# Fitting a nanobody to a helical face of lumazine synthase

How can a binder cover exposed hydrophobic side chains while accommodating the charged and polar groups beside them? That is the problem at this mostly helical site on 6,7-dimethyl-8-ribityllumazine synthase from Verrucomicrobiota, where proline, isoleucine, tryptophan and leucine lie among glutamates, serines and a histidine.

Target sequence: MSSQLPPRPESCTTPWRVAIVASLYNPIWVEGLVSHFESELRLICPQAKVQIHRVPGSFELPLAVELLAASREVDAVAAFGVLLNGETAHATLVAQAVTHALLESSLKHHLPVLHEVLLVQGEAQAAARCLEADLNRGTEAARAAVRMLRTVEGLRLPHPSQNA

Starting nanobody (VHH): QVQLVESGGGLVQAGGSLRLSCAASGFTVDEYLMYWYRQAPGKEREWVAAIAKGSDYTEYADSVKGRFTISRDNAKNTVYLQMNSLKPEDTAVYYCYVIVDRSYWGQGTQVTVSA

Co-folded model of the target and the binder:
Amino acid sequence: MSSQLPPRPESCTTPWRVAIVASLYNPIWVEGLVSHFESELRLICPQAKVQIHRVPGSFELPLAVELLAASREVDAVAAFGVLLNGETAHATLVAQAVTHALLESSLKHHLPVLHEVLLVQGEAQAAARCLEADLNRGTEAARAAVRMLRTVEGLRLPHPSQNA
Amino acid sequence: QVQLVESGGGLVQAGGSLRLSCAASGFTVDEYLMYWYRQAPGKEREWVAAIAKGSDYTEYADSVKGRFTISRDNAKNTVYLQMNSLKPEDTAVYYCYVIVDRSYWGQGTQVTVSA
């Protein structure tokens, strides 16, 4: 099968401050996401400063993300959670609400929020996305975080030009 | 410095049991999520089992649930895979896996289950 991960960005030395907020629910799968995210981020940006915050479940991710974004103490936030689609309407409603709230925090604070709150159909999909290396969503999120940090930096700060 | 060495594979009749060991060095097995994977001939490597860091919480692939048990012995810095009620479709090379600073794989141990 072909790899579908986006390519790794160029390495950087910027000591960006990255917060992880991770659900305690489904700890094997969420730990897989977090460990792959940290490993890939450290490879790309070895100077990055990473902090990890844990919350009881996916529904609690938005408040923690909002508080971190509002603090102005971090440059990006990555949110990790795993929901099982065996709880039909409930799991879907939580995933939709969390997705909207994370996007709102990102737009409100002009700060990258990496959304890795996964709604999975079963253990095979969870393992493929959270535990296995080839299509790991944590790895993908680390690459996206670095790209978005650069994009936001470039868009936010028109450098003072020398009018000479 | 990080090493994973699997052992305990072999030839076994269907319905039999084996216990695989993964001896780790360069890190403490209790501090990391530890995995077993397997690769059958002509197939992609697939996840089998995982055990959370600092706890006894475990998860298994559907194909092995109820038959396989992952565990660790922190004093020996070793992870185990107890495989019971083995089937011919369990025939594969079994690999131990961890992410510390990057991904590390053992060299694997062959398990062959005859009908």

Numbering is sequential along each chain, with no antibody scheme, and residues are the binder's unless marked as the target's. Each trial alters the parent sequence, meaning the best design so far, in its binding loops (CDRs). Every structure and outcome here comes from computational prediction, and none from a lab measurement.

## Trial 1: L33→W, Y35→T, Y57→W

In CDR1, L33 rests against target I28 and E31, and Y35 against target L131, while Y57 in CDR2 covers target P27 and I28. What happens with two tryptophans and a threonine?

The modelled interaction gets much weaker, and no reliable binding orientation emerges. Two large rings may crowd target I28, but the substitutions cannot be judged separately.

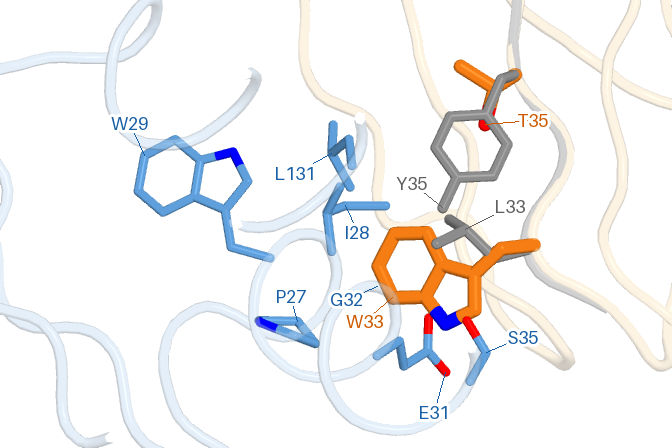
L33→W and Y35→T are overlaid on the parent pose near target I28, E31 and L131, with old side chains gray, new ones orange and target residues blue. Here and below, any dashes link polar atoms that lie close in one sampled model; the text goes by what most predictions agree on, which may be fewer bonds.

## Trial 2: K53→H

K53 in CDR2 lies against target E31, near the like charge of target R54. Can histidine take its place?

This single substitution is computed to be highly unfavorable, leaving the binder's placement uncertain. Shorter and mostly neutral, histidine probably cannot match lysine's reach and attraction to the glutamate.

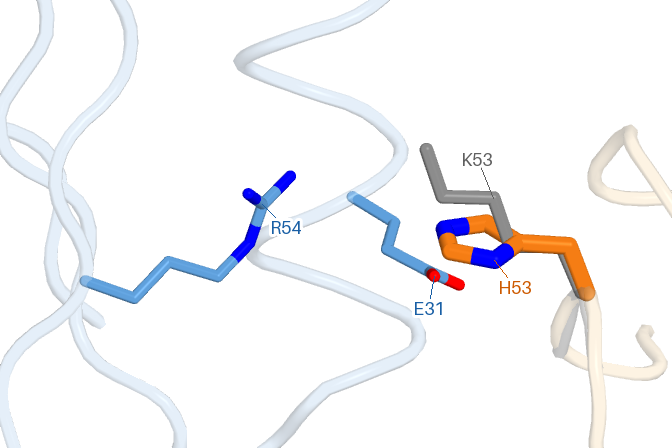
K53→H is overlaid on the parent pose beside target E31 and R54.

## Trial 3: A52→V, I99→L

A52 in CDR2 meets target I28, and I99 in CDR3 meets target H36. How do two conservative hydrophobic substitutions fare?

The pair underperforms in silico. With no dependable model of the complex, contacts cannot show which change of shape matters.

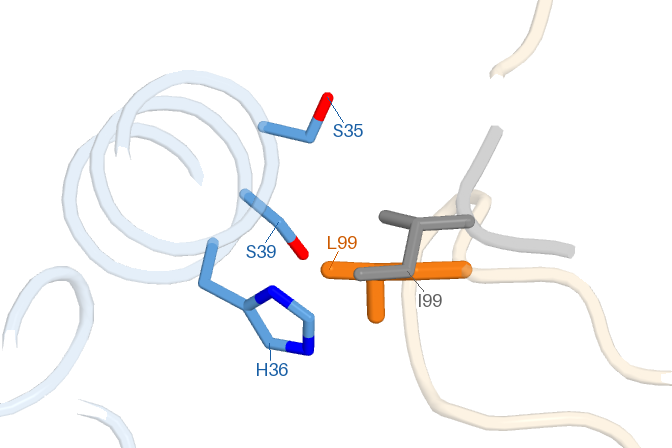
I99→L is shown with target S35, H36 and S39.

## Trial 4: Y97→F, I99→T, V100→I

Within CDR3, Y97 grazes target H36, I99 presses against it, and V100 has no lasting partner. What follows from changing all three?

The result is a much weaker modelled interaction with no settled geometry. Losing the tyrosine hydroxyl or the isoleucine's bulk beside target H36 could be responsible.

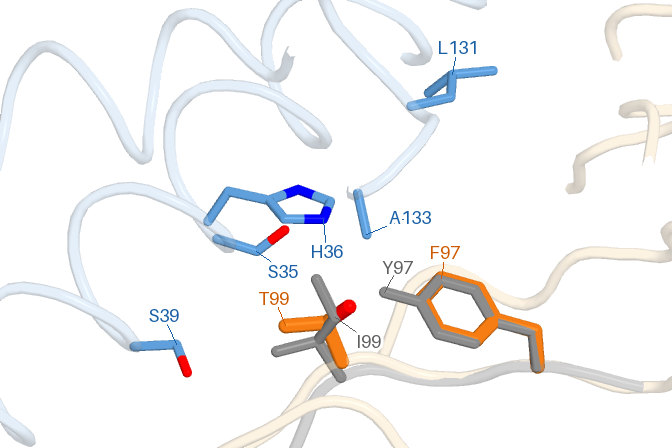
I99→T and Y97→F are overlaid on the parent pose near target H36, S39 and A133.

## Trial 5: Y35→F, I99→T

Y35 contacts target L131, and I99 contacts target H36. What if the first becomes less polar and the second more so?

The variant underperforms badly in silico and cannot be placed reliably. I99→T also appears in trial 4, which casts suspicion on it without isolating it.

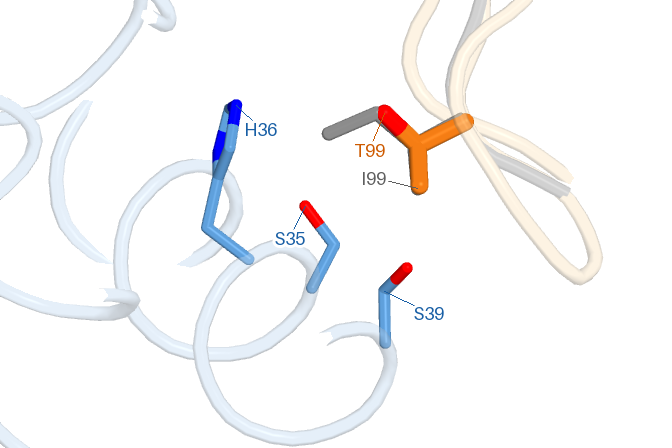
I99→T is overlaid on the parent pose beside target S35, H36 and S39.

## Trial 6: V100→S

V100 in CDR3 makes no consistent contact with the target. Does serine there make a difference?

It does: the modelled interaction gets stronger, and S100 joins the parent sequence. Serine brushes target S39, while Y35 gains a hydrogen bond to the backbone of target L131. A small polar residue may suit this loop position and let the binder settle differently.

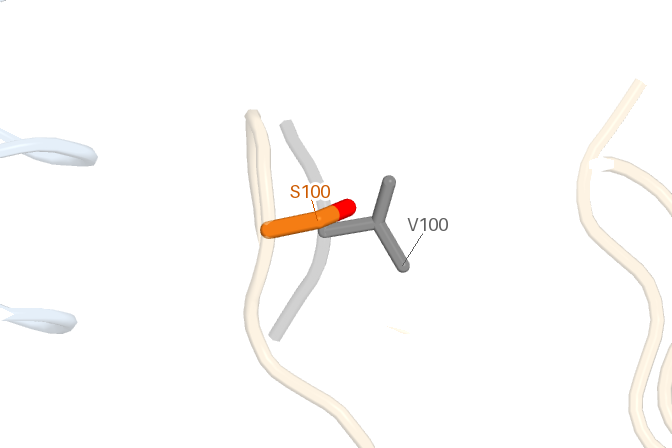
V100→S is shown, with no target residue close enough to draw.

## Trial 7: I51→L, S100→Y, R102→K

I51 in CDR2 skims target I28, while S100 and R102 in CDR3 skim target S39. How do substitutions at these marginal contacts turn out?

Together they are computed to be unfavorable. L51 and K102 keep the light contacts, but Y100 finds no regular partner, suggesting that its ring adds bulk without useful packing.

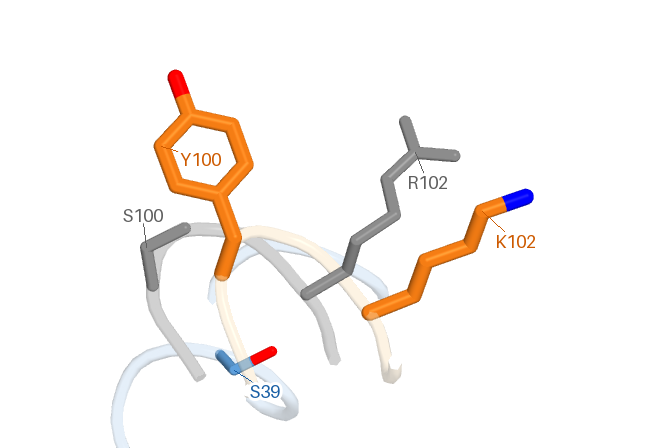
R102→K and S100→Y are shown with target S39.

## Trial 8: A52→K, Y97→F

In the current parent sequence, A52 just reaches target I28, and Y97 hydrogen-bonds to target H36. What comes of adding a charge and removing a hydroxyl?

The modelled interaction becomes far weaker, with no trustworthy pose. Phenylalanine cannot make that hydrogen bond, and lysine may fit poorly beside an isoleucine; either could contribute.

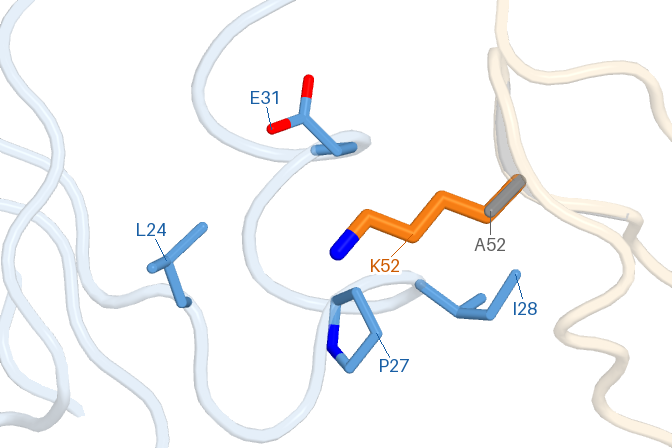
A52→K is overlaid on the parent pose near target L24, P27, I28 and E31.

## Trial 9: I51→T, Y97→K, S100→L

I51 and S100 lightly touch target I28 and S39 respectively, and Y97 bonds to target H36. Can threonine, lysine and leucine serve at 51, 97 and 100?

In silico, this combination greatly underperforms, and its orientation is unresolved. Flexible lysine may be a poor stand-in for tyrosine, and leucine makes position 100 hydrophobic again.

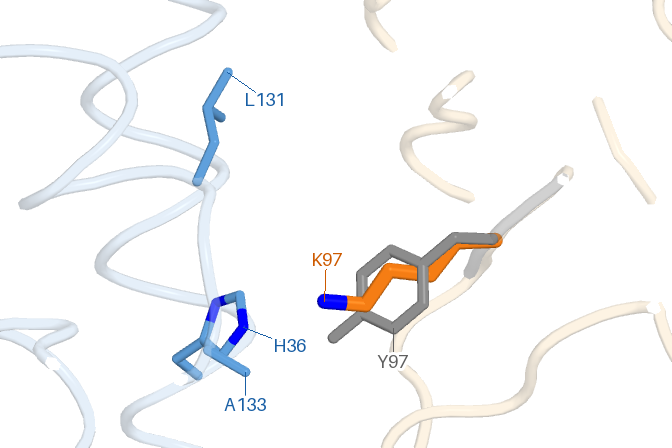
Y97→K is overlaid on the parent pose near target H36, L131 and A133.

## Trial 10: Y57→E, D101→R, S103→E

Y57 leans on target P27. In CDR3, D101 has a backbone hydrogen bond with target S39, and S103 has no stable contact. What does redistributing charge do?

The set is computed to be favorable, and all three substitutions carry forward. E57 lies against target P27 and I28, E103 grazes target A133, and R101 keeps the backbone bond, though near positively charged target R42. Framework Y37 loses its bond to target L131 and its packing with target E132, so the contacts do not readily explain the gain.

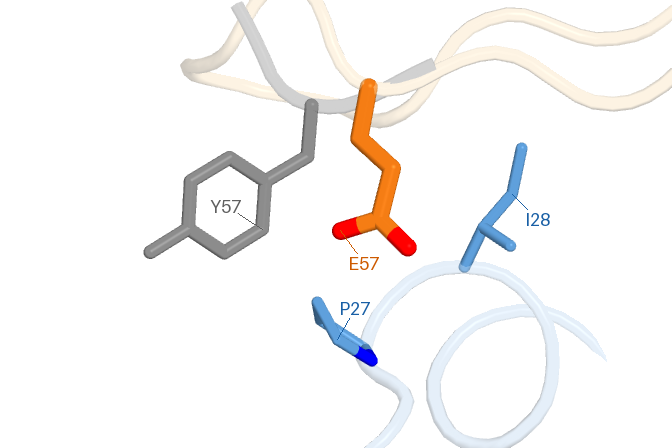
Y57→E is shown with target P27 and I28.

## Trial 11: E31→D, A52→L, E103→Q

The binder's own E31, in CDR1, has no regular partner; A52 sits against target I28, and E103 brushes target A133. How does the site respond to aspartate, leucine and glutamine?

This variant outperforms the parent sequence in silico and replaces it. L52 spans target P27, I28 and E31, whereas D31 stays unengaged and Q103 only skims target H36, S39 and A133. Leucine's wider nonpolar coverage is a plausible cause, although it is not tested alone.

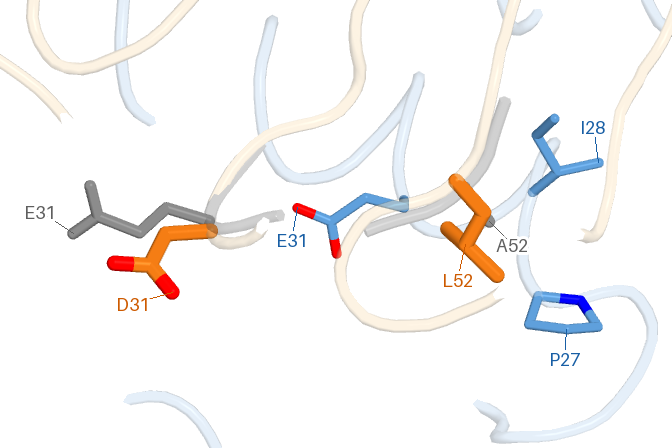
Binder substitutions A52→L and E31→D are shown with target P27, I28 and E31.

## Trial 12: K53→P, S55→T, E57→I

In CDR2, K53 now forms a salt bridge with target E31, S55 has no steady partner, and E57 covers target P27 and I28. What does a less polar loop bring?

It brings a much weaker modelled interaction. P53 still meets target E31 but cannot pair charges, T55 remains unengaged, and I57 only grazes target P27 and I28. The missing salt bridge is a likely cost, and proline may also distort the loop.

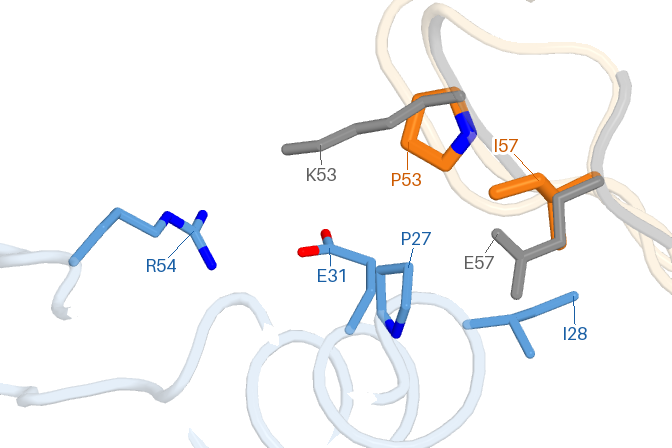
K53→P and E57→I are shown with target P27, I28, E31 and R54.

## Trial 13: Y35→V, L52→F, E59→F

Y35 touches and hydrogen-bonds to target L131, and L52 covers target P27, I28 and E31. E59 in CDR2 contacts target I28, W29 and L131, near the like charge of target E123. Do three hydrophobic replacements suit this patch?

They are computed to be strongly unfavorable, and no convincing complex forms. Two rigid rings around target I28 may overfill the available space.

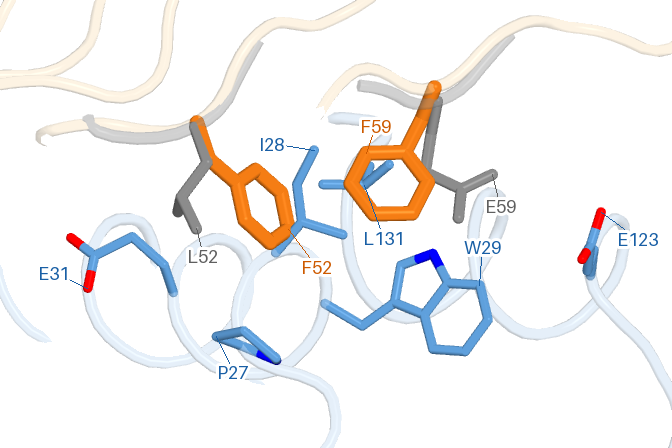
E59→F and L52→F are overlaid on the parent pose near target P27, I28, W29 and L131.

## Trial 14: L52→P, R101→G, Q103→E

L52 spans target P27, I28 and E31, R101 has its backbone bond with target S39, and Q103 skims target H36, S39 and A133. What do proline, glycine and glutamate do here?

The variant underperforms by a wide margin in silico. P52 retains only target I28, G101 loses the bond, and E103 merely brushes target S39. E57 also leaves target P27, Y97 loses its bond to target H36, and framework E44 nears the like charge of target D134, suggesting a shift across the interface.

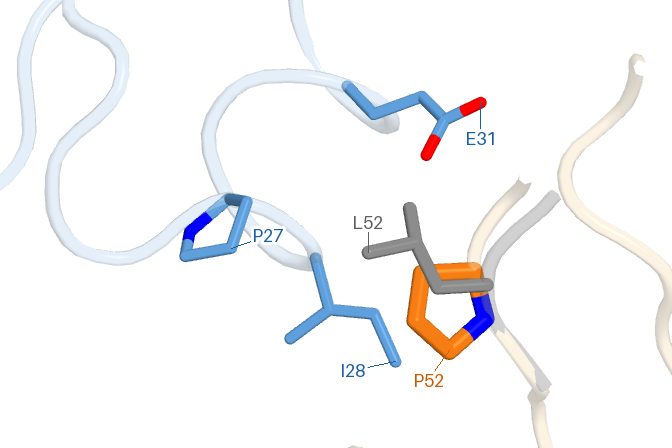
L52→P is shown with target P27, I28 and E31.

## Trial 15: Y35→W, Y97→M, R101→L

Y35, Y97 and R101 make hydrogen bonds with target L131, H36 and S39 respectively. How do more hydrophobic residues compare?

The modelled interaction gets far weaker. All three bonds vanish: W35 and L101 make only glancing contacts, and M97 makes no lasting one. Y37 switches its backbone partner from target A133 to target L131, while L33 and K53 lose packing with target I28 and E31 respectively. Bulky tryptophan may be displacing the binder.

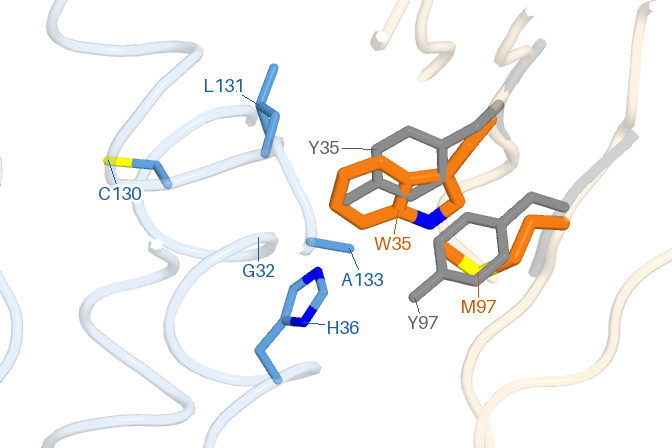
Y35→W and Y97→M are shown with target G32, H36, L131 and A133.

## Trial 16: Y35→D, R101→S

Y35 rests on target L131 and bonds to its backbone, while R101 bonds with target S39 close to target R42. What happens when both become small and polar?

The pair outperforms in silico and enters the parent sequence. D35 scarcely reaches target L131, but Y37 now bonds to that backbone instead of target A133 and meets target E132. Framework W47 gains target W29, although E59 loses target L131. S101 keeps the backbone bond without the charge conflict, so reduced repulsion and closer framework packing may both help.

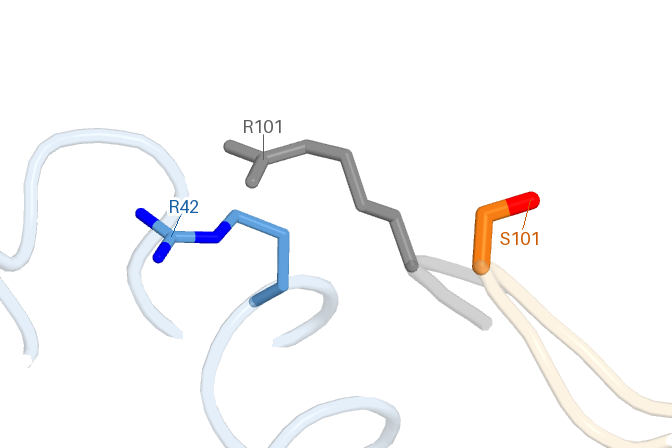
R101→S is shown with target R42.

## Trial 17: D35→Y, K53→S, S101→G

D35 grazes target L131, K53 pairs with target E31, and S101 bonds with target S39. What if tyrosine returns while the other two shrink?

The change is computed to be unfavorable. Y35 lies against target L131 again and G101 keeps the backbone bond, but S53 loses contact with the target. Y97 and W105 gain packing, while W47 and I99 lose some. The lost salt bridge is a reasonable suspect, given trials 2 and 12.

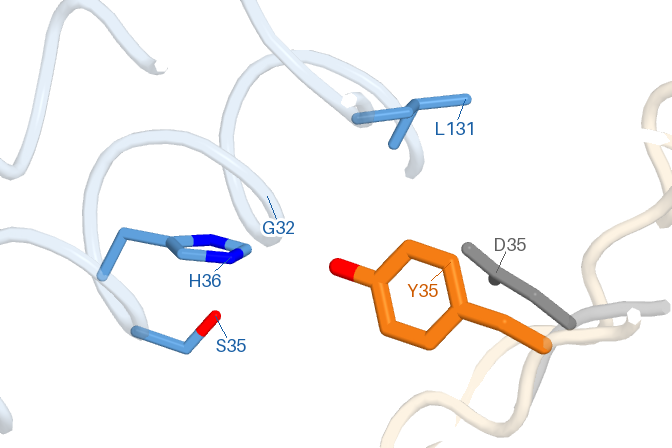
D35→Y is shown with target G32, S35, H36 and L131.

## Trial 18: L52→V, T58→V

In CDR2, L52 covers target P27, I28 and E31, and T58 lightly touches target I28. How do two valines fare?

The modelled interaction gets much weaker. Both valines keep the same partners, and L33 loses its packing with target E31. Valine's shorter, branched shape may fit position 52 poorly, consistent with trial 3, but the contacts hardly explain so large a drop.

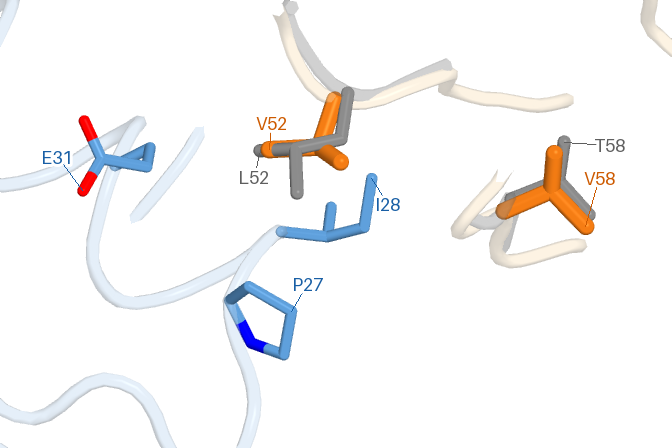
L52→V and T58→V are shown with target P27, I28 and E31.

## What this target wants from a binder

The best design comes from trial 16 and far outperforms the start in silico. It carries E31→D, Y35→D, A52→L, Y57→E, V100→S, D101→S and S103→Q, and its interface is predicted with confidence.

Final sequence: QVQLVESGGGLVQAGGSLRLSCAASGFTVDDYLMDWYRQAPGKEREWVAAILKGSDETEYADSVKGRFTISRDNAKNTVYLQMNSLKPEDTAVYYCYVISSRQYWGQGTQVTVSA

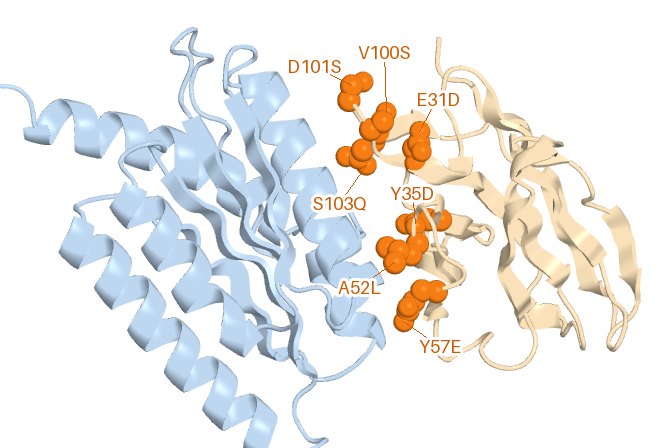
The whole final complex shows the target in pale blue and the binder in pale orange, with side chains that differ from the start as orange spheres.

The predictions favor aliphatic packing around target I28, supplied by L33, A50 and L52 and flanked by E57 and E59. Framework aromatics cover the neighboring patch: W47 meets target W29, A127, L131 and E132, and Y37 hydrogen-bonds to the backbone of target L131. Lysines answer the acidic residues, with K53 pairing with target E31 and framework K65 with target E123.

In CDR3, the predictions favor I99 against target S35, H36 and S39, tyrosine at 97, and small polar residues at 100 and 101, preserving the backbone bond with target S39. Position 35 need not be aromatic, since aspartate is favored there together with S101.

They disfavor replacing K53, Y97 or I99, adding larger rings around target I28, and exchanging L52 for valine, proline or phenylalanine. Only K53→H and V100→S are tested alone, so the other preferences are inferred from grouped substitutions and modelled contacts.